Side-chain swaps in a nanobody against ureidoglycolate lyase

The starting design was a 120-residue nanobody (VHH) that could not be placed reliably on its target, a bacterial ureidoglycolate lyase. Every structure and every effect on binding described here was computed, not measured.

Target sequence: MVFEFVPKKLTKDSFKPFGQVIERDGAERILINQGTTERFHDLANIDIKSNNGFPMISIFRGQPRPEPIKIKMMERHPLGSQAFMPLQNKSYYIVVAEEAAEVGPEDLNIFFATGNQGVNYNRNIWHHPLLVSQKNHEFLVIDRGGLEDNCEEHWFTEKQGFAQLNIK

Starting design: QWQLVESGGGLVQAGGSLRLSCTASGFTDFIIIMGWYRQTAGNEREWVANIKSNGVTMYADSVKGRFTISRDNAKNTVYLQMNSLKPEDTAVYYCTAVVLGPSNSLKGYWGQGTPVTVSS

The predicted pose of the binder on its target:
């Protein structure tokens, strides 16, 4: 069974069940350093301390996948959040589902994000690995390190089917 | 295929020292962190110390100042130097490694454990 999705515009309201959108629009803006610096304040809730976790900062460089883009699995991080901020002004896709014991292709929410928008996935939110539209699209990533498993994968069964992005 | 091999456990008197070793082999993916847990009979495993691939170390409060974790990249080996041992340090010590898999998965692996007994 194939579930087709047209990606929706990424907004703070539409993403609220899954985490935060990291963007200047709608942020509290504070002038500091004698008016020479705009601080777009406190954009995401980083959650990495459980079970003696520590923060990691990485750069991910993504490559586009063959079209049509098929979503055959989801993952989640039960011990921490994961934040992605694009480093180039290029669009990309975000695939999430609400926290639940199980996830199927019918449960997905698929967003189109601009290069001015990052996201932070709250802990235990089902999401798909990085999906970019253009080659060499890089992201600053903040996630949890520790000595315990922090990745749960679910591969959709043949009975469940898969999701497919409809990009016109 | 993969192995985490601990050594260096044994019997020691209180106030003594032991050095545990753990050699990692057969991993095809990147190990981002290695460390040690310990377990006493009837209790949950307790985190002891870890060392990141970049050399940064972290310690449980119960062992700070007494234990030192280190690594030898040439031997792919992590050490736990345990000084000023107390009877409360008696446990089976497990080497652990967390590996970054191909789907950005973080998978934990455990050695079979090396027993340490600290007698009064």
């Amino acid at each position: 069974m194939v579930f087709e999705f047209v990606p929706k515009k990424l907004t703070k309201d539409s993403f609220k069940p899954f985490g935060q959108v990291i963007e200047r629009d709608g942020a509290e803006r504070i002038l500091i350093n004698q008016g020479t610096t705009e601080r777009f304040h406190d954009l995401a809730n980083i959650d990495i301390k459980s079970n003696n976790g520590f923060p990691m900062i990485s750069i991910f460089r993504g490559q586009p996948r063959p079209e049509p883009i098929k979503i055959k699995m989801m993952e989640r991080h039960p011990l921490g959040s994961q934040a992605f901020m694009p480093l180039q002004n290029k669009s990309y896709y975000i695939v999430v589902a609400e926290e639940a014991a199980e996830v199927g292709p019918e449960d997905l929410n698929i967003f189109f994000a601009t290069g001015n928008q990052g996201v932070n996935y709250n802990r235990n939110i089902w999401h798909h690995p990085l999906l970019v539209s253009q080659k060499n699209h890089e992201f600053l990533v903040i996630d949890r390190g520790g000595l315990e498993d922090n990745c749960e994968e679910h591969w959709f069964t043949e009975k469940q089917g898969f999701a497919q992005l409809n990009i016109k | 295929q993969w192995q985490l091999v601990e050594s260096g456990g044994g019997l020691v008197q209180a106030g003594g020292s032991l050095r545990l070793s753990c050699t990692a082999s057969g991993f095809t993916d990147f190990i981002i962190i290695m460390g040690w847990y310990r377990q006493t009979a009837g209790n949950e495993r307790e985190w002891v110390a870890n060392i990141k691939s970049n050399g940064v170390t972290m310690y449980a409060d119960s062992v700070k100042g007494r234990f030192t974790i280190s690594r030898d990249n040439a031997k792919n080996t992590v050490y736990l130097q345990m000084n000023s041992l107390k009877p409360e340090d008696t446990a089976v010590y497990y080497c652990t490694a967390v590996v970054l898999g191909p789907s950005n998965s973080l998978k934990g692996y455990w050695g079979q454990g090396t027993p340490v007994t600290v007698s009064s």

Residues are numbered sequentially along each chain, not by an antibody scheme. Each step made one swap in the best design so far and was compared with that design.

The first step, L106G in the binder's CDR3, left the ranking about the same and was not kept. G106 only grazed the target loop residues D149, N150 and C151. Because the starting design had no dependable placement, there were no leucine contacts to compare with these.

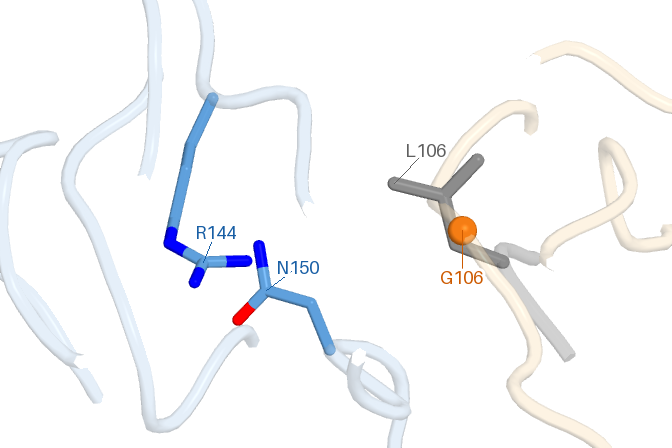
L106G near target R144 and N150, with the old side chain in gray, the new residue in orange and the target's residues in blue. Only one of the repeated predictions is pictured each time, with dashes for its possible hydrogen bonds; some don't hold up in repeat predictions, and the text doesn't count them.

N104L, also in CDR3, ranked lower, and asparagine stayed. The swap replaced a polar amide with a hydrophobic side chain of similar size. Neither version had a well-defined position on the target, so contacts could not explain the result.

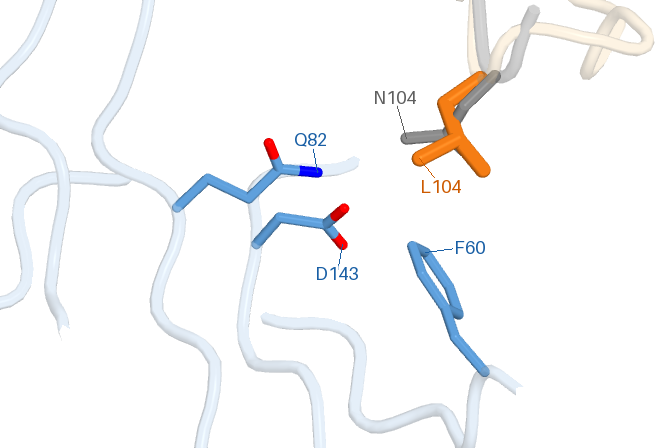
N104L, shown with target F60, Q82 and D143.

In CDR1, I32V came out about level in the prediction and was set aside. Valine kept the branched, nonpolar character of isoleucine with one carbon fewer, and it made no consistent contact with the target.

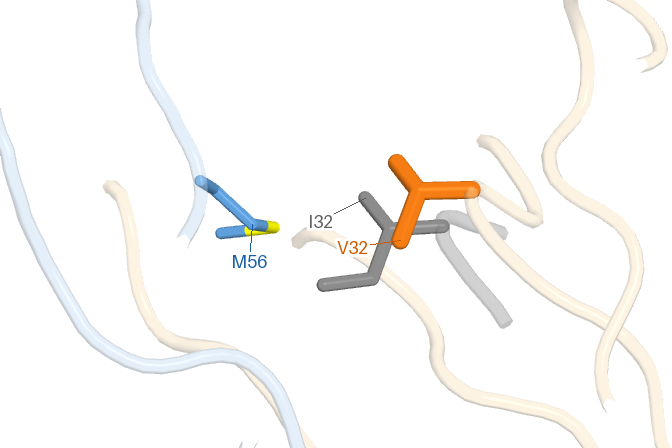
I32V, shown with target M56.

At the neighboring binder position, I33N made no appreciable difference to the ranking, so isoleucine remained. The change from hydrocarbon to amide was chemically substantial, but with the complex uncertain both before and after, it said little about what this position needed.

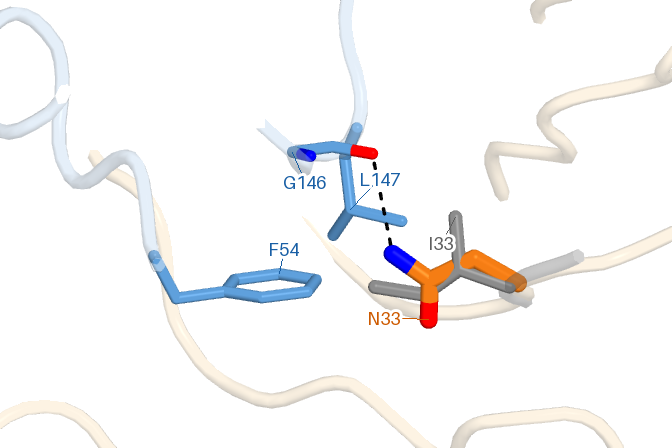
I33N beside target F54, G146 and L147.

G35R, in CDR1, was expected to hurt binding and was dropped. It put a long, positively charged side chain where there had been none. Crowding or burial of the charge could have been responsible, although no trustworthy placement was available to check either idea.

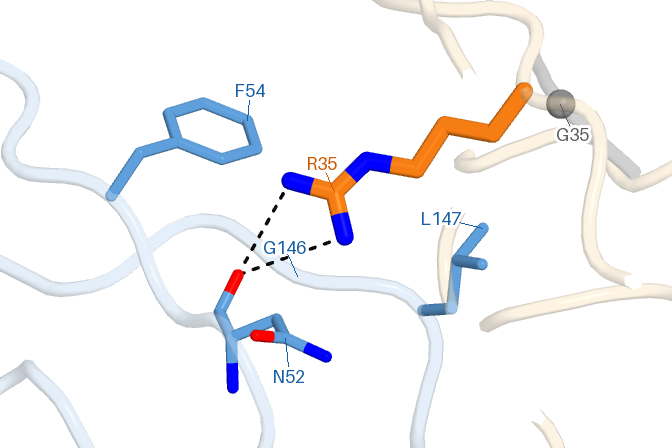
G35R with target N52, F54, G146 and L147.

G108K, in CDR3, came out behind in the prediction, leaving the starting design as the best design so far. Lysine added bulk and charge while restricting a backbone that glycine had left flexible. The binder's position was again unresolved, so the cause stayed open.

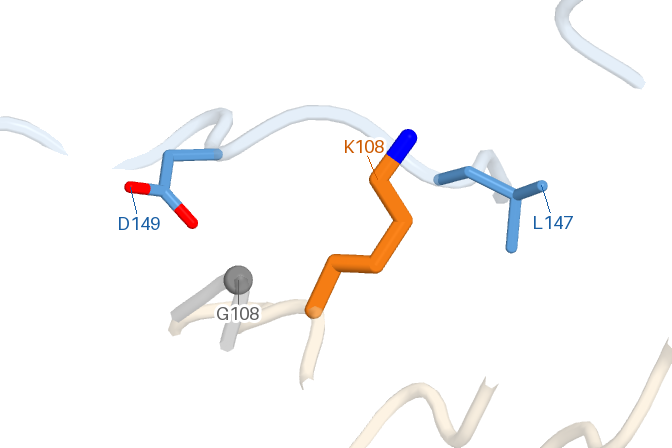
G108K near target L147 and D149.

K52R, in CDR2, was a predicted gain and was carried forward. Whereas the lysine version had no reliable placement, the binder's R52 lay against target F54. Both side chains are positively charged, but arginine ends in a flat guanidinium group that pairs well with an aromatic ring, and this may have helped the binder settle on the site.

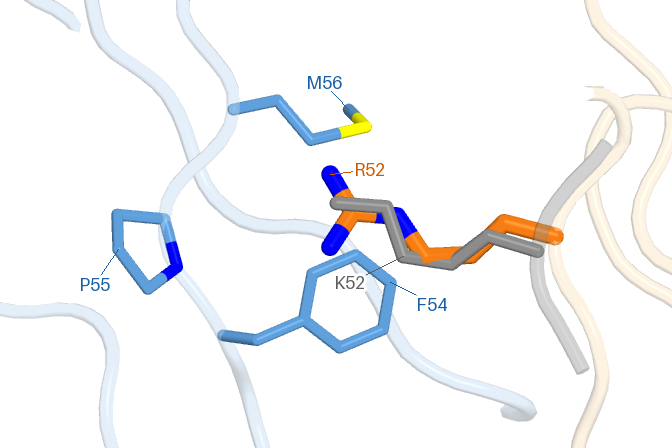
K52R alongside target F54, P55 and M56.

L106Q ranked higher and joined K52R in the best design so far. The binder's L106 had rested against target N150 and shared a backbone-to-backbone hydrogen bond with it. Q106 kept that bond and traded the packing for a hydrogen bond to the backbone of target R144. The benefit plausibly came from the amide reaching a polar partner, since simply removing the leucine side chain had changed little, albeit in the starting design.

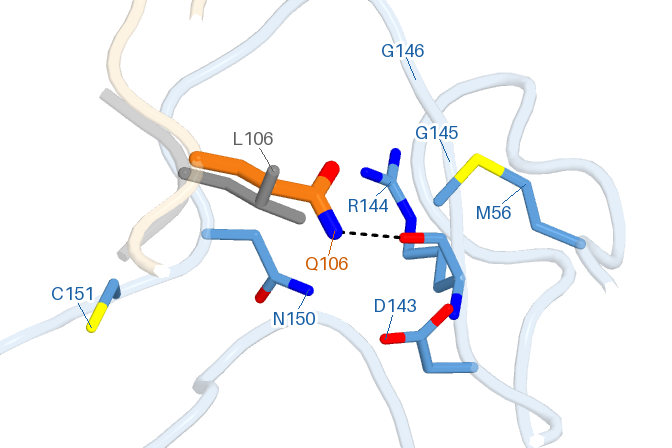
L106Q among target residues including D143, R144 and N150.

T96L, at the base of CDR3, was expected to reduce affinity and was not kept. Threonine and leucine both packed against target L147, so the contacts did not account for the difference. A larger, more hydrophobic neighbor for L147 brought no advantage here.

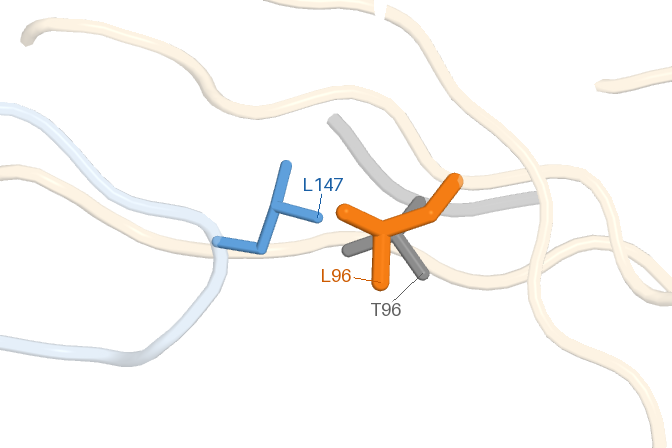
T96L next to target L147.

V98F, in CDR3, was a predicted loss, and valine stayed. V98 had touched target L147 and E148, and the phenyl ring extended that contact to G146. Elsewhere in CDR3, however, N104 lost its packing against target F60, and Q106 lost its hydrogen bond to the target's R144 backbone. The ring seemed to win its extra contact by displacing the rest of the loop.

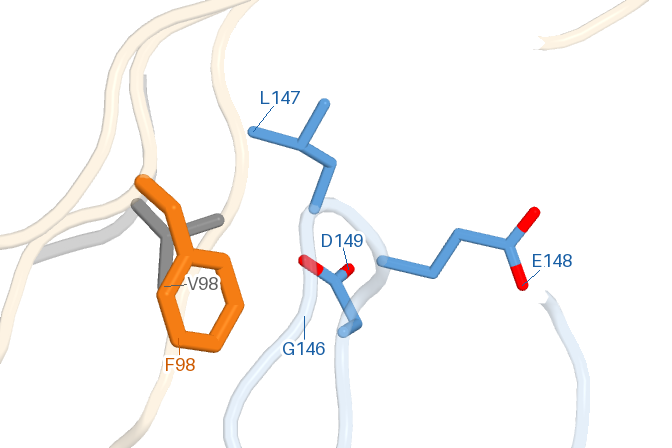
V98F with target G146, L147, E148 and D149.

I33Q ranked lower and was discarded. The binder's I33 had sat against target F54, G146 and L147. Glutamine still met F54 and L147 and formed a hydrogen bond to the G146 backbone. That bond probably did not repay the cost of taking an amide out of water and placing it between hydrophobic side chains. The neutral result for I33N had come in a design with no settled interface, where such a cost might not have shown.

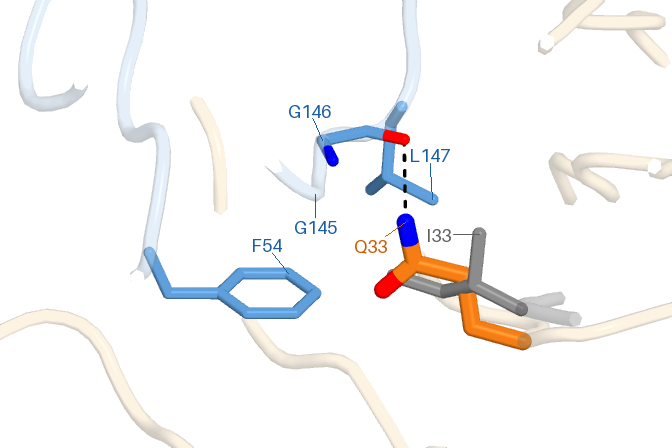
I33Q with target F54, G145, G146 and L147.

G108A came out ahead in the prediction and was added to the best design so far. The binder's backbone hydrogen bond to target D149 persisted, and the new methyl group nestled against target E148 and D149. The framework residue W47 also gained contact with target L147. Alanine may have filled a small space and steadied CDR3, without the length and charge of the lysine tried earlier.

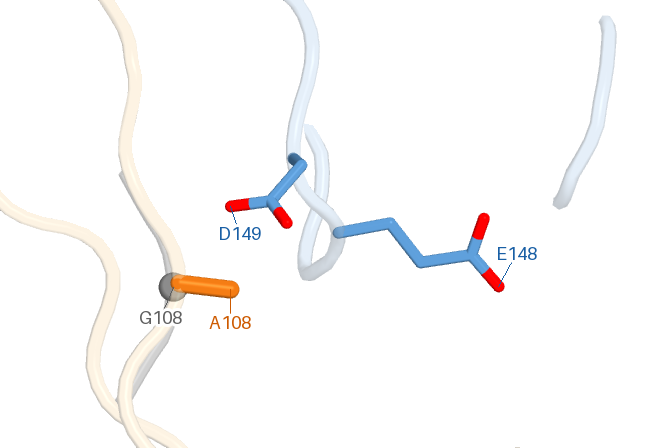
G108A beside target E148 and D149.

I33V was expected to enhance affinity and was retained. Valine gave up isoleucine's contact with target G146 but held on to F54 and L147, while the adjacent binder residue I32 came to rest on target M56. The shorter side chain apparently preserved the hydrophobic match while letting CDR1 sit more comfortably against the target.

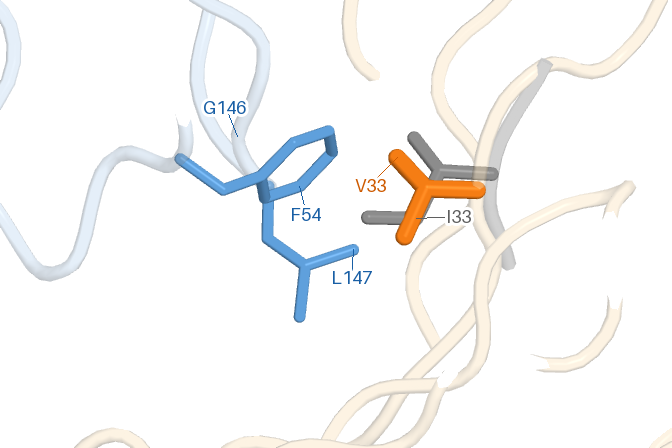
I33V near target F54, G146 and L147.

G35M ranked far lower, and glycine was kept. The binder's G35 had only brushed target L147, whereas methionine pressed against both G146 and L147. The surrounding contacts rearranged: binder A108 and W110 picked up L147, and Q106 gained a hydrogen bond to the target's G146 backbone. At the same time, binder V33 and N50 lost L147, and Y37 lost its hydrogen bond to target E148. Methionine probably occupied room that the target loop needed, a reading also consistent with the predicted loss for G35R.

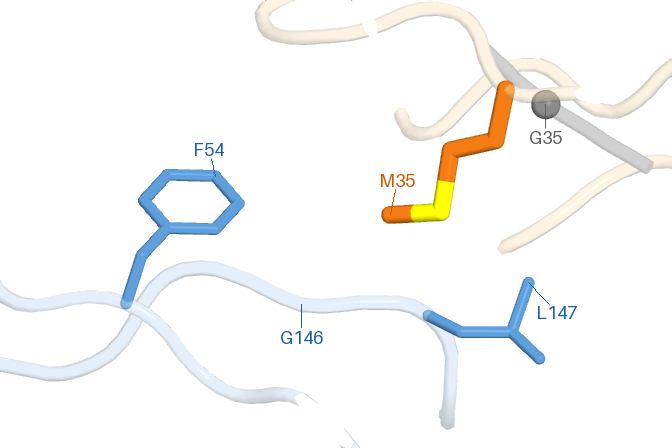
G35M with target F54, G146 and L147.

Q106K came out behind in the prediction and was not adopted. Lysine preserved the backbone pairing with target N150 and formed a salt bridge with target D143, but glutamine's hydrogen bond to the R144 backbone disappeared. Charged groups are costly to strip of water, so the ion pair may have been worth less than the neutral bond it replaced.

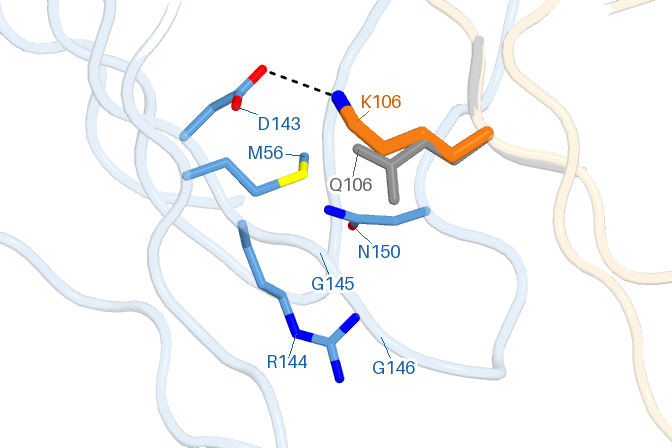
Q106K among target residues including D143, R144 and N150.

V33F was a large predicted loss, so valine remained. The ring kept contact with target F54 and reached M56 and G145, but it no longer met L147, and binder I32 lost its hold on M56. Phenylalanine appeared too bulky for a position where trimming isoleucine to valine had been favorable.

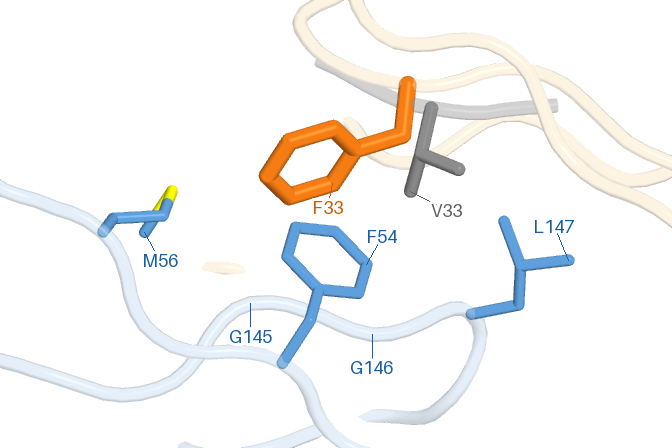
V33F with target F54, M56, G145, G146 and L147.

The best design overall carried I33V, K52R, L106Q and G108A. It ranked far higher than the starting design, and its interface was predicted with confidence.

Final design: QWQLVESGGGLVQAGGSLRLSCTASGFTDFIIVMGWYRQTAGNEREWVANIRSNGVTMYADSVKGRFTISRDNAKNTVYLQMNSLKPEDTAVYYCTAVVLGPSNSQKAYWGQGTPVTVSS

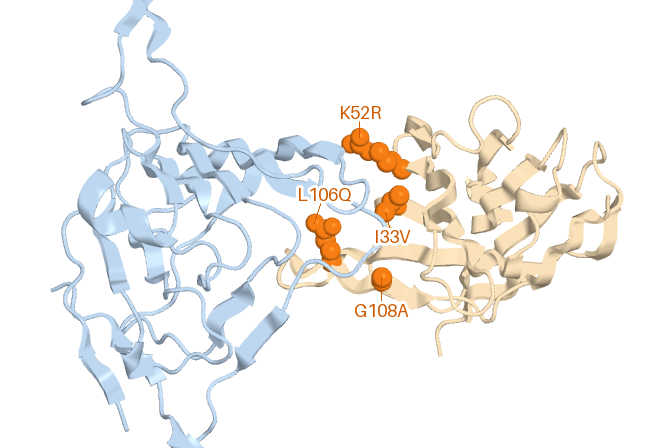
The whole final complex, with the target in pale blue, the binder in pale orange and the side chains that differ from the start as orange spheres.

Taken together, the predictions favored a binder that cradled the target loop from G146 to C151 and covered the nearby strand residues F54 and M56. Target L147 was the centerpiece, surrounded by binder V33, Y37, N50, T96 and V98, with G35 apparently leaving it room. Target F54 was met by binder V33, R52 and M58, while binder I32 lay on M56 and binder W47 ended up against target N52. The preferred side chains here were a small branched hydrophobe at 33, none at 35, arginine over lysine at 52, and compact residues at 96 and 98.

The more polar part of the site was served mainly by CDR3. The predictions favored a neutral amide at 106, where glutamine bonded to the backbones of target R144 and N150, and a methyl group at 108 against target E148 and D149. Hydrogen bonds from binder Y37 to target E148 and from binder S103 to target E153 supported these contacts, as did the packing of binder N104 and S105 on target F60 and C151, respectively.

The predictions disfavored added bulk at binder positions 33, 35, 96 and 98, glutamine at 33, leucine at 104, and lysine at 106 or 108. Several of those swaps made a new contact, hydrogen bond or salt bridge and still ranked lower, so against this target a new interaction had to be weighed against the ones it displaced.